Researcher: A tryptophan on a helix stands out at this site on the target, a bacterial DinB family protein.

The target sequence is MKFFFEYNWKIRNEWFNLLKNVPQDELLKERTGGLGSISKTLFHIIKVEHNWICDLKGMPILDIKFSSSFTGLHSIINFSNELNKDVVEYLSNWNDNYEYKILYLKPENGGDIRCTYAEVLRHLIIHEIHHIGQLSIWVRELGMKPVSSNFIHNGLMKN

The starting minibinder is SREEIERRAEALQRAFDDLQDLLEQGDADPARVSRLRRAYIAAGRAVQETGYQPPQGSREGRR

This is the structural model for those sequences.
Amino acid sequence: MKFFFEYNWKIRNEWFNLLKNVPQDELLKERTGGLGSISKTLFHIIKVEHNWICDLKGMPILDIKFSSSFTGLHSIINFSNELNKDVVEYLSNWNDNYEYKILYLKPENGGDIRCTYAEVLRHLIIHEIHHIGQLSIWVRELGMKPVSSNFIHNGLMKN
Amino acid sequence: SREEIERRAEALQRAFDDLQDLLEQGDADPARVSRLRRAYIAAGRAVQETGYQPPQGSREGRR
């Protein structure tokens, strides 16, 4: 399971590098699908990952909205780097005994959540892959080649 | 004690508010963000030691 997070983060960083070639107004442009823009989608991926990990740790979640403060790519990269430290730390301490541990959440505005810790981790892996796929569509519309999502050639499964 | 729980919960709330305000600026100094985030984590761990459950936010924060 940890290898899938490492794959996702490697791909995320490759996307950050590609997107440095994209003008800021194109990163912010409202588009069909996803969260509406490249910048909003990246912000969303990072925040959702961190907040679910907070839930597994029994910590309060961040209630930060996308705003003009995140319009620059550098601000999104900084946000990713800082929040990722907690996710990396949590996964480094992951124990297979948590596979079936139950997370029970009672959000303040309703919609109680009951799931396993392992379901949360699987959701986060899938959630980022899903949204990264949306970025591929949008950069093709800009005439650019997307980051390759080939898991097999990234070297993470070395013995 | 209840007084210790209340003190730790207040410290967590202050650390959370400080971190969230800084992150909402977007371009804040990474070293300052790291310090506030470590303070937030430490305060959260201190609350967890008491068994008190902090507020869990809205479901939209997970979407």

How do they meet?

Modeller: All structures and binding effects here are computed, and none of these binders has been made or assayed. The binder's two helices lie against a target loop carrying Met59, Pro60, Leu62 and Ile64. Its tail runs past the target's Glu108 and Asn109 to that tryptophan, Trp52. Each round mutates the best binder so far, the reference, and is compared with it.

Researcher: What happens with Pro30→Gln + Arg62→His, in the second helix and the tail?

Modeller: The pair is computed to be unfavorable and is dropped. Binder Pro30 only grazes target Asn78 and Glu82, while Arg62 lies against target Trp52, Ile61 and Leu105 and forms a salt bridge with Asp55. Histidine is shorter and mostly uncharged, but the variant cannot be placed reliably, and neither mutation can be blamed alone.

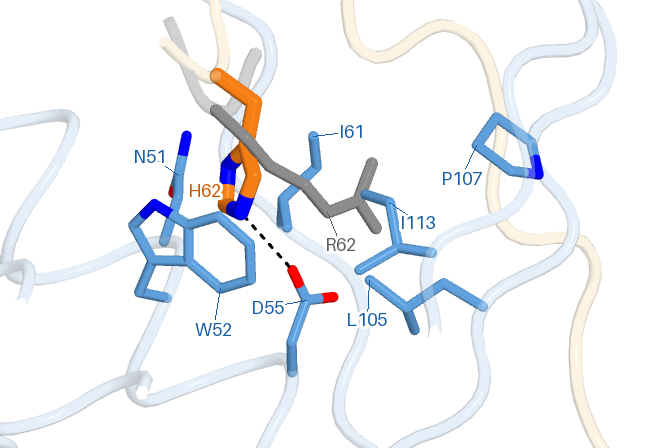
Arg62→His is shown with the old side chain in gray, the new in orange, and target residues including Trp52 and Asp55 in blue. These views use one predicted model apiece and draw its polar contacts as dashes; the description keeps to bonds found in a majority of the models.

Researcher: And Gln20→Asn, in the first helix?

Modeller: That is computed to be strongly unfavorable, so glutamine stays. It hydrogen-bonds to the backbone of target Asp63 and rests against Asp63 and Ile64. Asparagine has the same amide on a shorter arm and may not reach, though there is no dependable pose to confirm this.

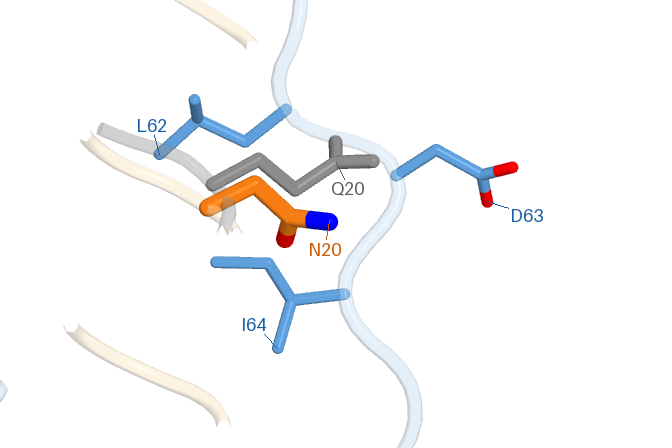
Gln20→Asn is overlaid on the earlier pose beside target Leu62, Asp63 and Ile64.

Researcher: What about Ser58→Pro, in the tail?

Modeller: It is computed to be favorable and enters the reference. Serine brushes target Ile61, Pro107 and Asn109, and proline adds only a faint contact with Glu108. Its ring restricts the backbone, which may steady the tail. Elsewhere, binder Arg37 no longer sits near the like charge of target Lys85.

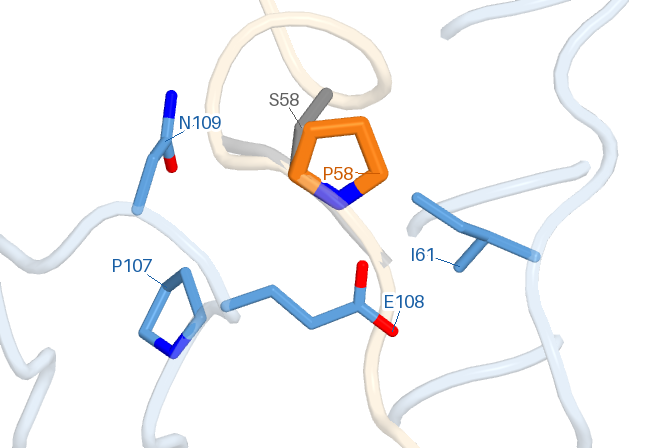
Ser58→Pro appears with target Ile61, Pro107, Glu108 and Asn109.

Researcher: How does Gly61→Ala fare, further along the tail?

Modeller: This mutation is computed to be unfavorable, and glycine remains. Either residue makes a backbone hydrogen bond to target Asn51. Binder Pro58 gains packing against target Asp63 as Gln20 loses it, and binder Asp27 loses a hydrogen bond to target His74. The added methyl may disturb the wider fit.

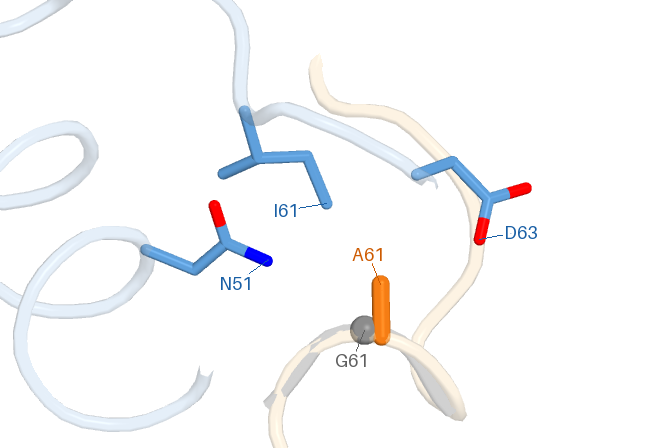
Gly61→Ala is drawn with target Asn51, Ile61 and Asp63.

Researcher: And Asp27→Arg, in the loop between the helices?

Modeller: The charge reversal is computed to be unfavorable and is not kept. Aspartate hydrogen-bonds to target His74 and Ser75, whereas arginine merely skims them. A short acceptor probably suits these partners better than a long, positive donor.

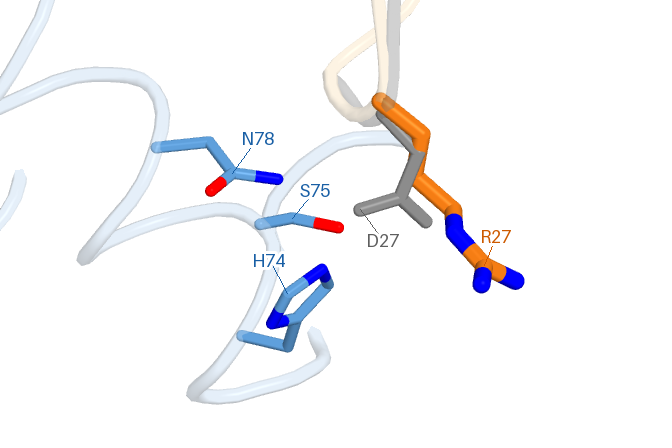
Asp27→Arg is shown near target His74, Ser75 and Asn78.

Researcher: What does Gly44→Asn do in the second helix?

Modeller: It is computed to be favorable, giving a new reference. A light contact with target Met59 gives way to one with Pro60, and the binder shifts. Its Arg37 gains a salt bridge to target Glu82 but nears Lys85 again, while its Leu12 and Leu23 lose their packing against target Pro60 and Ile64, respectively. These mixed changes do not clearly explain the gain.

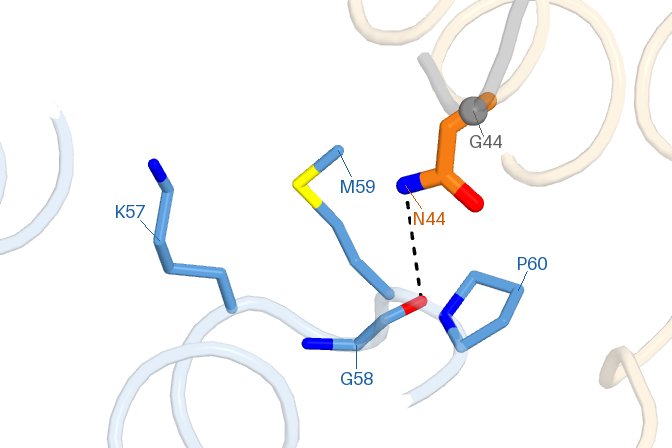
Gly44→Asn appears beside target Lys57, Gly58, Met59 and Pro60.

Researcher: What about Arg63→Val, at the tail's tip?

Modeller: Valine is computed to be strongly unfavorable there, so the reference stands. Arginine has only a glancing contact with target Val48, yet the variant has no reliable placement. Perhaps a branched, nonpolar residue suits this end poorly, but the contacts do not account for so large an effect.

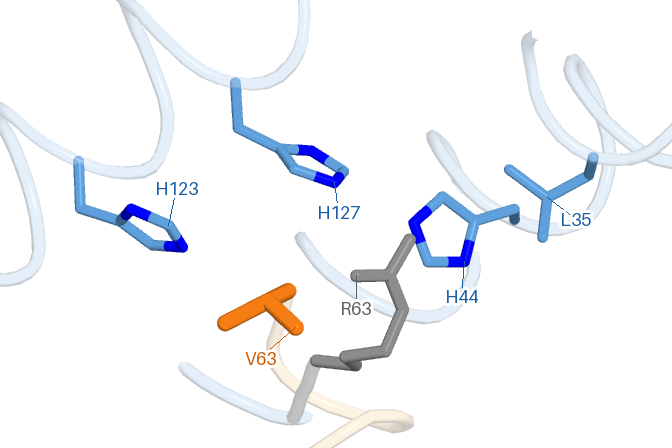
Arg63→Val is drawn with target Leu35, His44, His123 and His127.

Researcher: And next door, Arg62→Tyr?

Modeller: That is computed to be about neutral, and arginine is retained. Its packing against target Trp52 and salt bridge to Asp55 give way to slight tyrosine contacts with Trp52 and His123 in a shifted pose. The salt bridge therefore seems dispensable, at least when the binder can resettle.

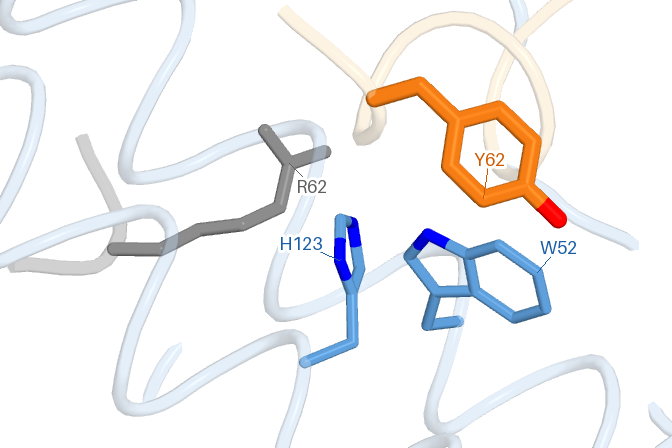
Arg62→Tyr is shown near target Trp52 and His123, with the old binder overlaid on the new pose.

Researcher: How does Leu23→Phe turn out, in the first helix?

Modeller: It is computed to be unfavorable by a wide margin and is discarded. Leucine has no persistent target contact in this reference, and with phenylalanine the binding pose becomes uncertain. The larger, rigid ring may be hard to accommodate.

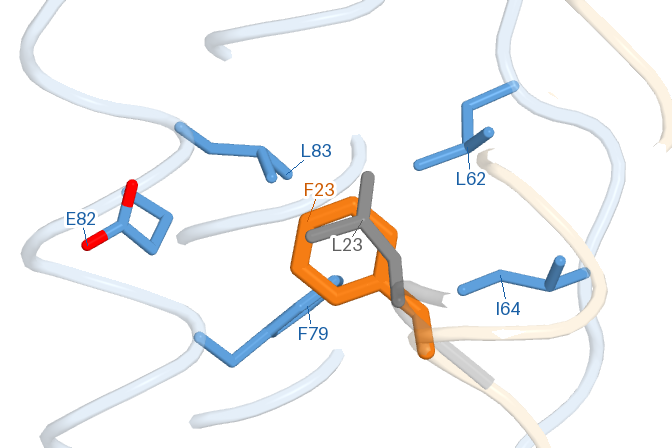
Leu23→Phe appears among target Leu62, Ile64, Phe79 and Leu83.

Researcher: What about Asp27→Tyr, back in the connecting loop?

Modeller: This is computed to be strongly unfavorable, so aspartate stays. It no longer touches the target steadily in this reference, and the variant cannot be placed with confidence, so lost hydrogen bonds are not an established cause. Tyrosine and arginine both add bulk and remove a negative charge, and either feature could matter.

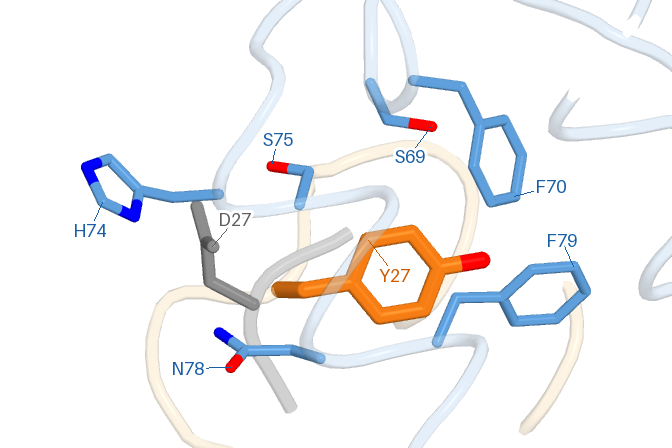
Asp27→Tyr is drawn with target Phe70, His74, Ser75 and Asn78.

Researcher: And Leu23→Met?

Modeller: Methionine is also computed to be strongly unfavorable, leaving leucine in place. There is no steady leucine contact to lose and no trustworthy new pose to inspect. Since a flexible chain fares poorly too, ring bulk cannot be the whole explanation. Leucine's particular branched shape may be what counts.

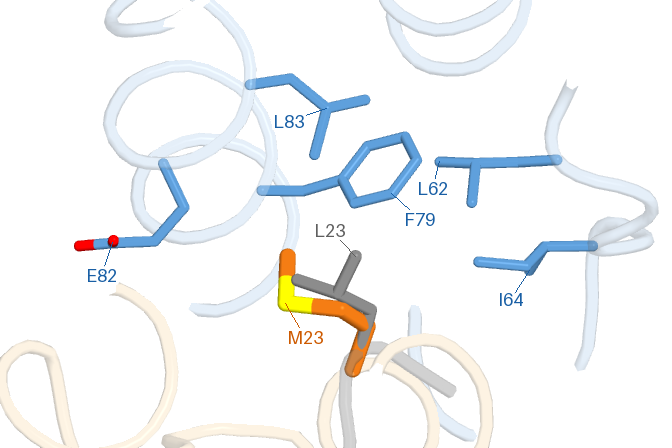
Leu23→Met is overlaid on the earlier pose near target Leu62, Ile64, Phe79 and Leu83.

Researcher: What happens with Pro30→Asn, early in the second helix?

Modeller: The mutation is computed to be highly unfavorable and is set aside. Proline makes no lasting target contact here, yet the variant lacks a well-defined pose. Proline often suits the start of a helix, so its role may be to shape the binder.

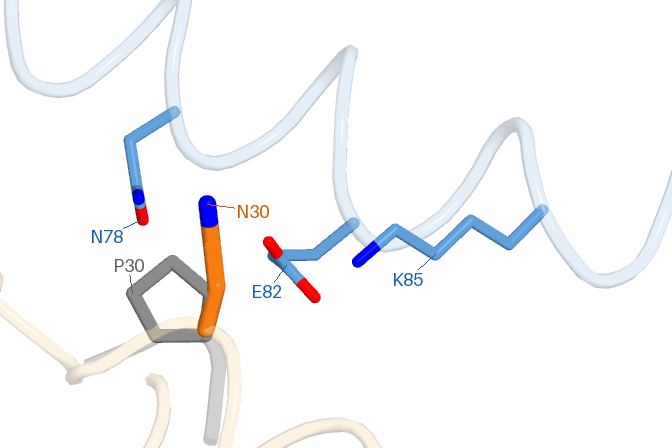
Pro30→Asn is overlaid on the earlier pose beside target Asn78, Glu82 and Lys85.

Researcher: And Asp17→Lys, in the first helix?

Modeller: This reversal is computed to be favorable and is carried forward. Neither residue contacts the target steadily, but the pose moves, bringing binder Ile41 against target Met59 and binder Pro55 against target Glu108. The effect looks indirect, possibly because a more positive binder suits the site's many acidic residues.

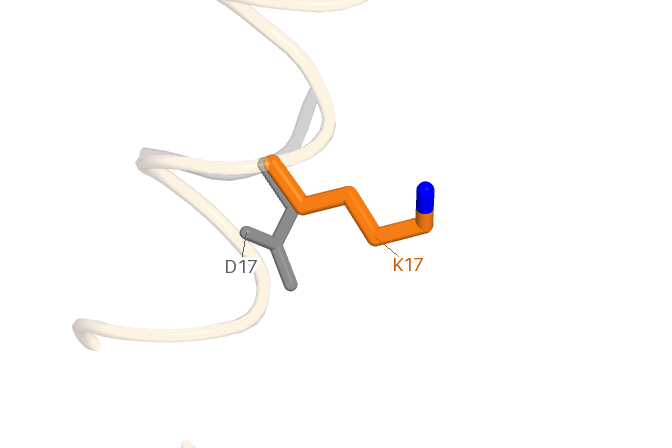
Asp17→Lys is shown with no target residue close enough to draw.

Researcher: What about Gln53→Ile + Arg63→Gln, both in the tail?

Modeller: Together they are computed to be favorable, and both join the reference. Position 53 has no steady target contact before or after, and position 63 still just brushes target His44 and Val48. Binder Gln48 gains a hydrogen bond to the backbone of target Lys57, which may help. Neither mutation earns separate credit, but the tip evidently can do without arginine, despite the valine result.

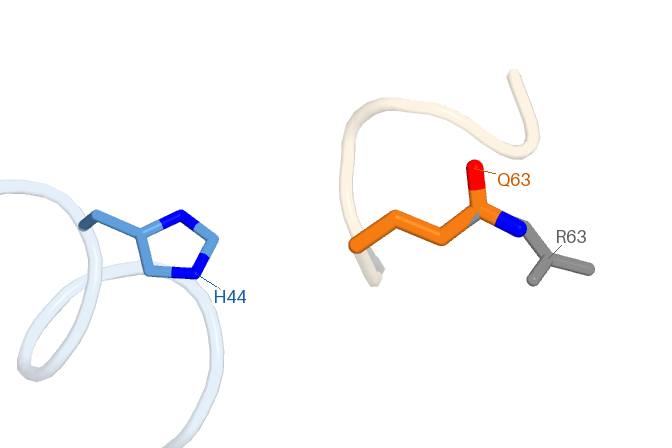
Arg63→Gln appears beside target His44.

Researcher: How does Phe16→Tyr + Glu24→Gln + Ser34→Glu fare, across both helices?

Modeller: The combination is computed to be favorable and becomes the reference. Binder Tyr16 keeps the ring's contact with target Pro60 and Leu62, and trades packing against Ile61 for a hydrogen bond to its backbone. Binder Gln24 retains contacts with target Ile64 and Ser69 and adds a hydrogen bond to the Lys65 backbone, plausibly because an amide can donate where a carboxylate cannot. Position 34, previously without steady contact, now grazes target Lys85.

Elsewhere, binder Arg37 gains a salt bridge to target Glu89 but loses a hydrogen bond to the Glu82 backbone. Binder Gln48 bonds to the backbone of target Gly58, binder Pro54 meets target Pro60, and binder Leu23 leaves target Leu62. The gain cannot be assigned to any single mutation.

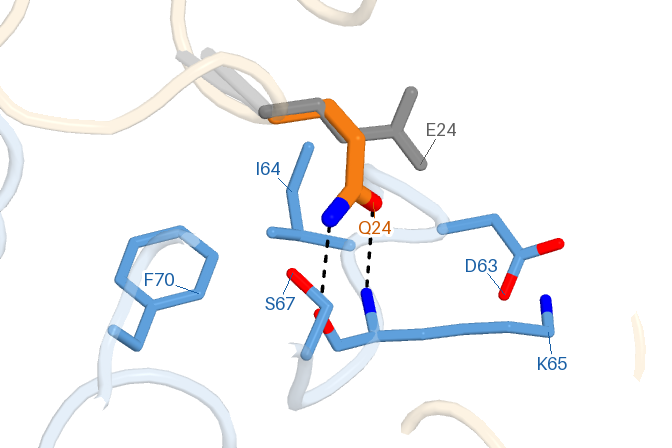
Glu24→Gln is drawn with target Asp63, Ile64, Lys65, Ser67 and Phe70.

Researcher: And Pro55→Tyr, in the tail?

Modeller: It is computed to be unfavorable, so proline is kept. Tyrosine still rests against target Glu108 and adds a hydrogen bond to it. However, binder Gly57 loses its bond to the Glu108 backbone, and binder Arg59 loses its bond to the backbone of target Gly110. The new contact probably costs the tail its alignment.

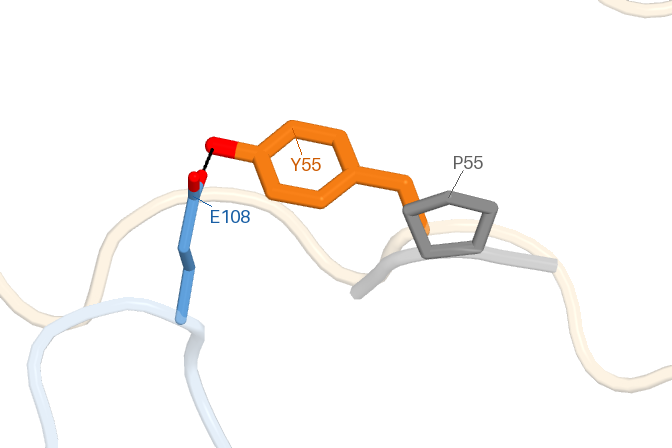
Pro55→Tyr is shown next to target Glu108.

Researcher: Which design is best overall?

Modeller: The one carrying Phe16→Tyr + Asp17→Lys + Glu24→Gln + Ser34→Glu + Gly44→Asn + Gln53→Ile + Ser58→Pro + Arg63→Gln. It is computed to be far more favorable than the start, with a confidently predicted interface.

Its sequence is SREEIERRAEALQRAYKDLQDLLQQGDADPARVERLRRAYIAANRAVQETGYIPPQGPREGRQ

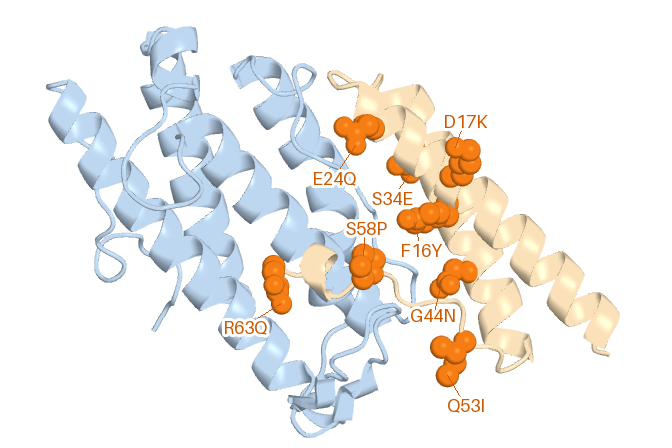
The final complex shows the target in pale blue and the binder in pale orange, with side chains that differ from the start as orange spheres.

Researcher: What does this target want from a binder?

Modeller: The predictions favor covering the nonpolar side chains of the target loop around Pro60 while hydrogen-bonding to its backbone. Binder Tyr16 and Tyr40 do both, and Leu12 and Leu19 add packing. Amides at binder positions 20, 24, 44 and 48 reach the backbone in and beside that loop, with glutamine's length preferred at 20. Binder Arg37 supplies a positive charge for target Asp86 and Glu89.

In the binder's tail, they favor prolines at 55 and 58 and glycine at 61, with hydrogen bonds running along the target loop around Glu108. Binder Arg62 engages target Trp52 and Asp55, though tyrosine does about as well. Away from the interface, lysine is preferred to aspartate at 17.

The binder mutations to avoid, on these predictions, are shortening Gln20, swapping Leu23 for phenylalanine or methionine, putting arginine or tyrosine at 27, replacing Pro30 with asparagine, and ending on valine. Several of those positions show little target contact when mutated, so sparse contact does not make a residue safe to change.